Client: What are the sequences, and how does the starting design sit on its target?

Consultant: The target is a SPOR domain-containing protein from Acinetobacter haemolyticus, possibly just one domain of it, and the binder is a 67-residue minibinder.

Target: MVIVEAPSEASAPVSNDPAAAVAAEENPPQPHQASFILQVRSYPDPDSADARRAEIILNGLSADVVKSVENGKIWYRVVSGPYDSQDAAVAAQQTLQHSGIDSIVVKR

Starting design: SLRDRYVDREVRERPIEIDGRPARNFRVFLRDREGRPAEVSMNVEPDSQFRGLTKDRAIDIAIRALQ

Every structure and outcome here is a model's prediction, with nothing measured in a lab. The binder's third strand pairs with a target strand, binder E39 and S41 making backbone hydrogen bonds to target K107 and V105. Binder V40, M42 and F50 rest against target I104, and binder loops reach target Q97, H98 and D102. At the end of the binder's helix, R64, A65 and L66 meet target Q39, E70, R77 and R108.

Client: What does L66Q do, at the end of the binder's helix?

Consultant: It comes out far behind the starting design in the prediction. L66 lies against target R108 and hydrogen-bonds to it through the backbone, whereas the glutamine design has no reliable placement. Leucine's nonpolar surface probably suits the hydrocarbon stretch of that arginine better than an amide does.

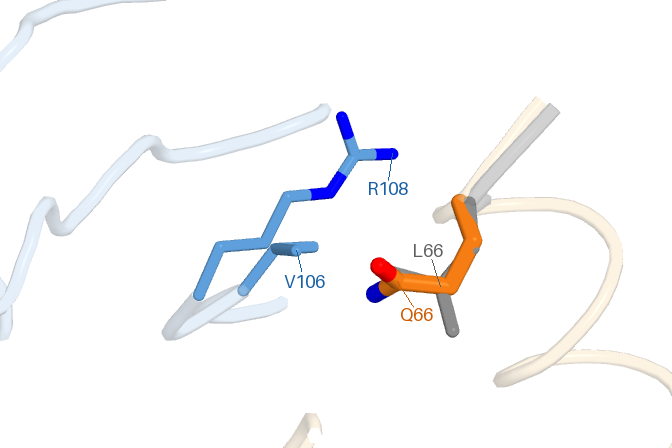
L66Q laid onto the earlier pose near target V106 and R108, with the old side chain gray, the new one orange and target residues blue. Here and below, any dashes link polar atoms that lie close in one sampled model; the text goes by what most predictions agree on, which may be fewer bonds.

Client: And E45Y, in a binder loop?

Consultant: This is expected to be a weaker binder than the start. E45 touches and hydrogen-bonds to Q97 on a target helix. With tyrosine the model cannot settle on a pose, perhaps because the large ring is hard to fit there.

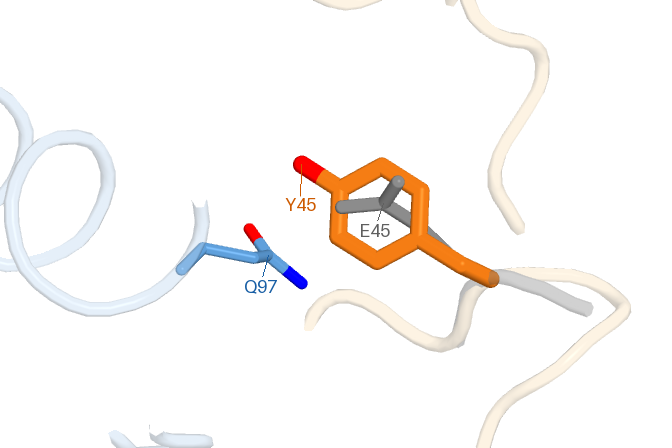
E45Y laid onto the earlier pose, beside target Q97.

Client: What about Q67Y, at the binder's last residue?

Consultant: The prediction puts it behind the start. Q67 only grazes target R77 and R108, yet the tyrosine design has no dependable pose. Such light contacts do not explain the loss.

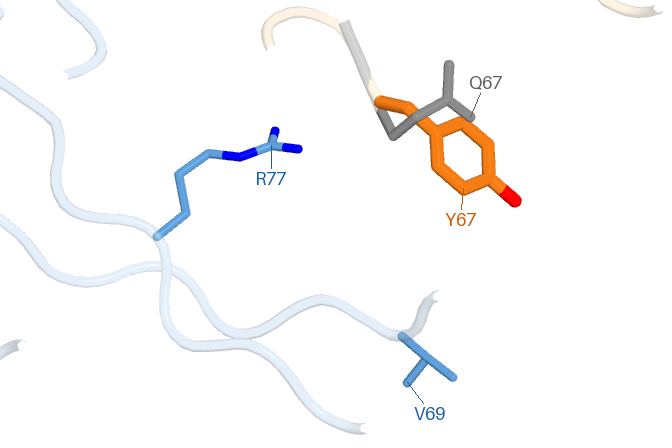
Q67Y laid onto the earlier pose, with target V69 and R77.

Client: How does E45R fare?

Consultant: It comes out about level, so the start remains the running best. Binder residue 45 trades its contact with target Q97 for a salt bridge to target D102. The pose moves, and binder E39 gains a salt bridge to target K107, but binder V40 leaves target I104 and binder Q49 loses its backbone hydrogen bond to D102. The gains and losses may simply cancel.

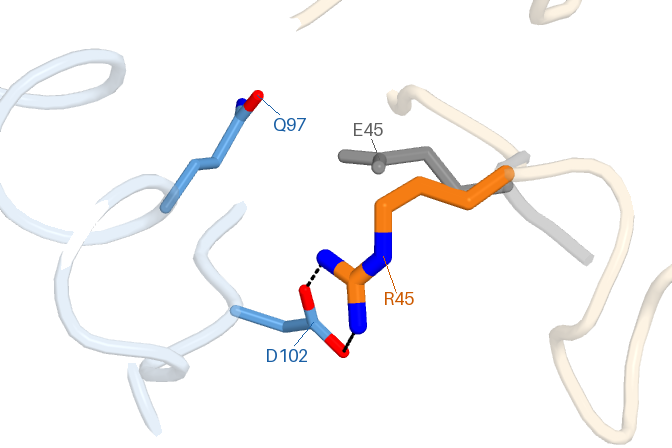
E45R with the old binder laid onto the new pose, near target Q97 and D102.

Client: What happens with S41L, on the binder's third strand?

Consultant: A weaker binder than the start is expected. S41 pairs backbone to backbone with target V105, and with leucine the binder cannot be placed with confidence. Leucine keeps the same backbone groups, so its branched, nonpolar side chain is the likely difficulty.

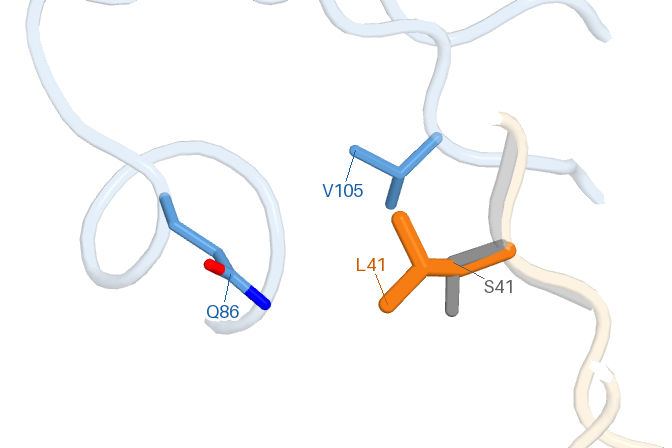
S41L laid onto the earlier pose, with target Q86 and V105.

Client: And Q49R, in the binder's loop?

Consultant: It comes out ahead in the prediction and becomes the running best. Like the glutamine, R49 lies against target D102 and makes a backbone hydrogen bond with it. In an adjusted pose, it also hydrogen-bonds to the backbone of the target's V40. Arginine's reach and hydrogen-bond donors plausibly allow that link, and its positive charge suits an acidic neighbor.

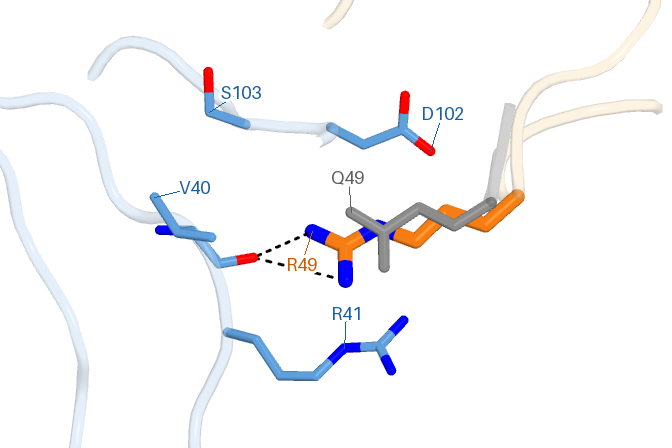
Q49R among target V40, R41, D102 and S103.

Client: What does R49E do at that same position?

Consultant: This design falls behind the running best in the prediction, so arginine stays. The pose shifts, and glutamate retains the packing and backbone bond with target D102 but loses the link to target V40. It also puts a negative charge close to D102, which probably adds repulsion.

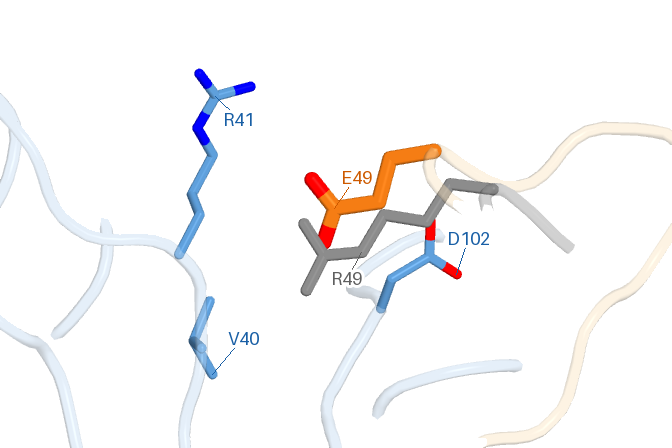
R49E with target V40, R41 and D102.

Client: How about L66F in the binder's helix?

Consultant: It is expected to be a much weaker binder than the running best. Where leucine sits against target R108, phenylalanine leaves the model without a trustworthy pose. Since both a polar amide and an aromatic ring do badly, the site seems to need leucine's shape as well as its nonpolar character.

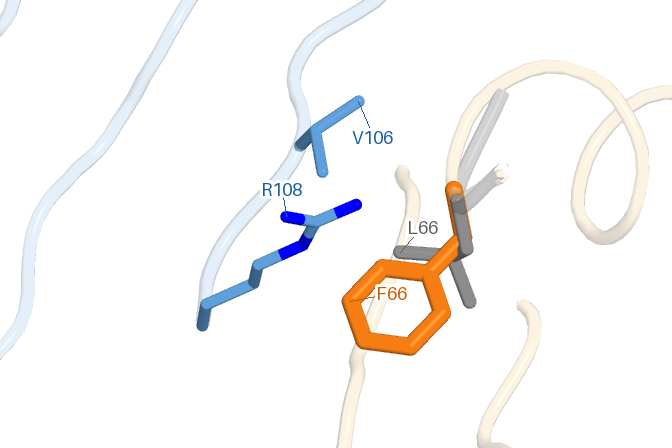
L66F laid onto the earlier pose, near target V106 and R108.

Client: And I61L, earlier in that helix?

Consultant: The prediction places it far behind. Isoleucine and leucine each just brush target I104, so the contacts do not account for the drop. The pose does change, and moving the side chain's branch point might disturb how the binder's helix sits.

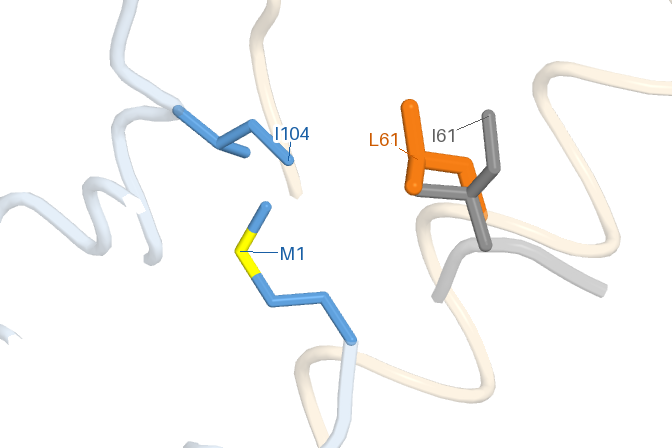
I61L with target M1 and I104.

Client: What comes of E45N in the binder's loop?

Consultant: It is expected to be a stronger binder, and it joins R49 in the running best. By this stage E45 rests on target Q97 without its original hydrogen bond, and asparagine makes only faint contact there. The pose shifts and binder R49 gains a salt bridge to target D102. A shorter, neutral residue may let the loop settle more favorably near that aspartate.

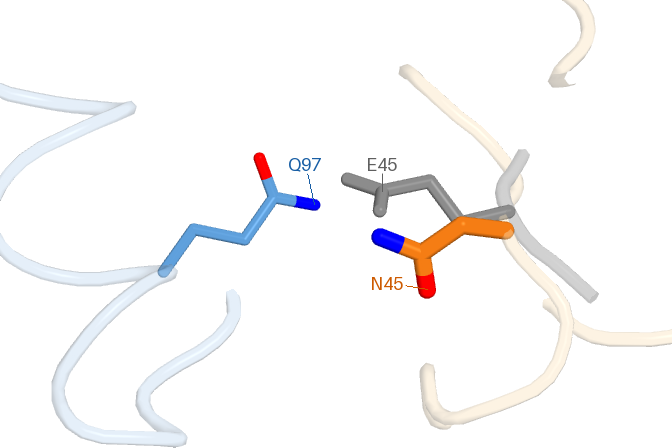
E45N beside target Q97.

Client: What about S41Q on the binder's strand?

Consultant: This one comes out ahead in the prediction and is carried forward. Glutamine preserves the backbone pairing with target V105 and adds a hydrogen bond to Q93 on the target helix, although the pose moves and binder R49 loses its salt bridge to D102. A long polar side chain can apparently reach a partner that serine falls short of and leucine cannot hydrogen-bond to.

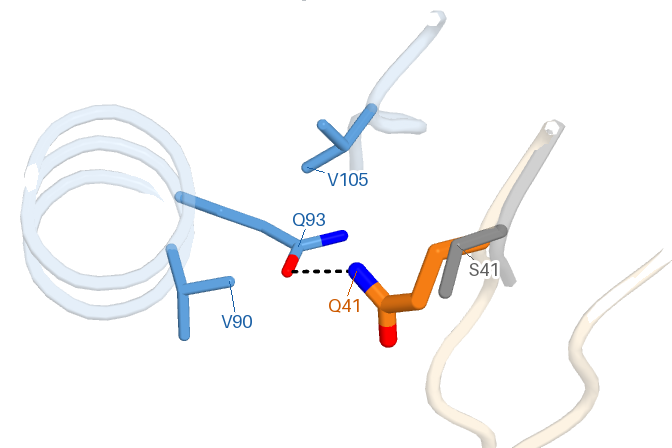
S41Q with target V90, Q93 and V105.

Client: How does S48R do, in the binder's loop?

Consultant: It trails the running best by a wide margin in the prediction. S48 hydrogen-bonds to target D102, while arginine packs against it and forms a salt bridge. The binder repositions and its I18 meets target Q97, but binder Q41 loses its bond to Q93 and binder R49 its backbone bond to D102. The bulkier residue seems to gain its charge pair at the expense of the surrounding fit.

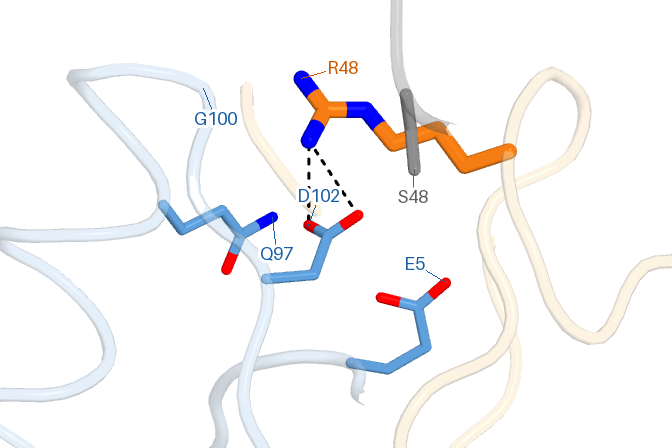
S48R with target E5, Q97, G100 and D102.

Client: And R49L next door?

Consultant: A much weaker binder is expected. Leucine keeps the packing and backbone bond with target D102, but its side chain cannot make arginine's hydrogen bonds to the backbones of target V40 and D102. As the pose shifts, binder E39 and V40 lose their packing on target K107 and I104, and binder Q41 loses its bond to Q93. Arginine's polar tip may therefore help position the whole interface.

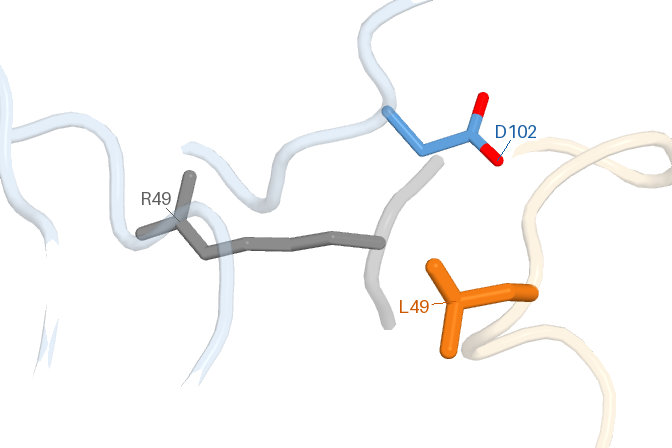
R49L with the old binder laid onto the new pose, beside target D102.

Client: What does F50Y do in the same loop?

Consultant: It comes out behind the running best in the prediction. F50 rests on target I104, and tyrosine touches both I104 and D102. However, the pose changes and binder R49 loses its side-chain hydrogen bond to the D102 backbone. The added hydroxyl may unsettle that neighboring interaction.

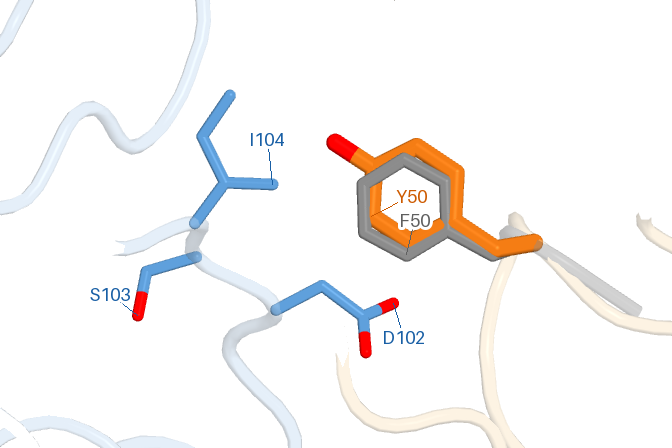
F50Y with target D102, S103 and I104.

Client: What about N45P, also in that loop?

Consultant: The prediction puts it ahead, making it the running best. Asparagine hardly reaches target Q97, whereas proline nestles against it. Binder F50 now also contacts target D102, and binder R49 lies against target R41 despite their shared positive charge. Proline's compact ring may steady the loop, and the results at this position together suggest a preference for small, uncharged residues.

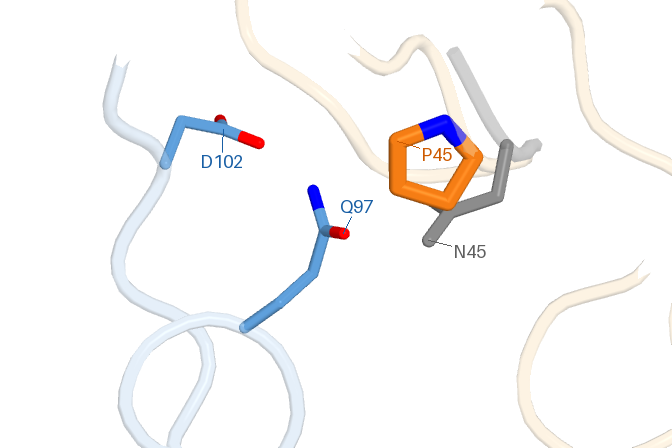
N45P with target Q97 and D102.

Client: How does A65R fare in the binder's helix?

Consultant: It is expected to bind far more weakly than the running best. A65 makes backbone hydrogen bonds with target Q39 and R77, and with arginine no credible pose emerges. Such a close approach probably leaves little room for a long side chain, particularly a positive one near R77.

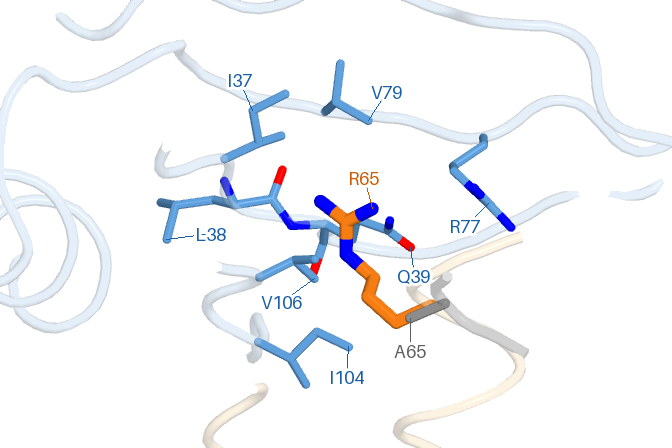
A65R laid onto the earlier pose, among target I37, L38, Q39, R77, V79, I104 and V106.

Client: And F50D in the binder's loop?

Consultant: This design lands far behind in the prediction. F50 lies against target D102 and I104, while the aspartate design cannot be placed reliably. The substitution likely costs nonpolar cover for I104 and brings a negative charge near D102.

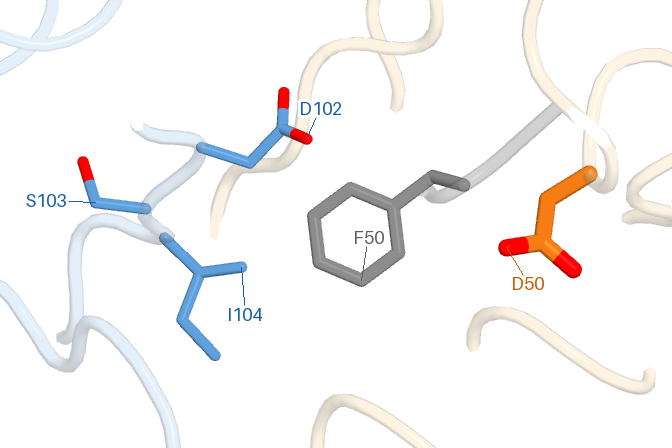
F50D laid onto the earlier pose, with target D102, S103 and I104.

Client: Which design is the best overall?

Consultant: It is the one carrying S41Q, Q49R and E45P, the last reached by way of asparagine. It comes out far ahead of the start in the prediction, with a confidently modelled interface.

Final design: SLRDRYVDREVRERPIEIDGRPARNFRVFLRDREGRPAEVQMNVPPDSRFRGLTKDRAIDIAIRALQ

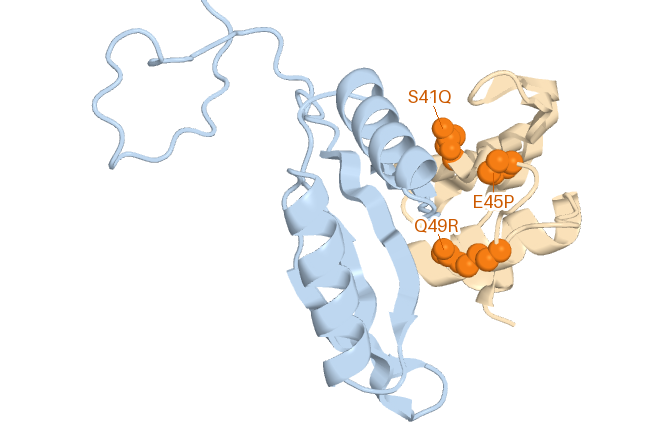
The whole final complex, with the target pale blue, the binder pale orange and side chains that differ from the start as orange spheres.

Client: So what does this target want from a binder?

Consultant: The predictions favor a strand that pairs with target V105 and K107, with nonpolar binder residues V40, M42 and F50 covering target I104, and V40 also reaching V106. Toward the target helix, they favor polar side chains that hydrogen-bond to Q93, as binder Q41 and N43 do, and a compact proline at binder position 45 against Q97.

Around target D102, they favor a small serine at binder position 48, an arginine at 49 that bonds to the target's backbone, and phenylalanine at 50. In the binder's helix, they favor keeping I61, a small A65 near target Q39 and R77, and leucine at 66 against target R108. Binder R64 pairs with target E70 in both the starting and final designs, though no substitution tests it.

The predictions disfavor acidic residues at binder positions 49 and 50, leucine at 41 or 49, tyrosine at 45, 50 or 67, and arginine at 48 or 65. Even conservative swaps in the helix can be costly, and a new salt bridge brings no predicted gain here when it comes with the loss of neighboring hydrogen bonds and a shifted fit.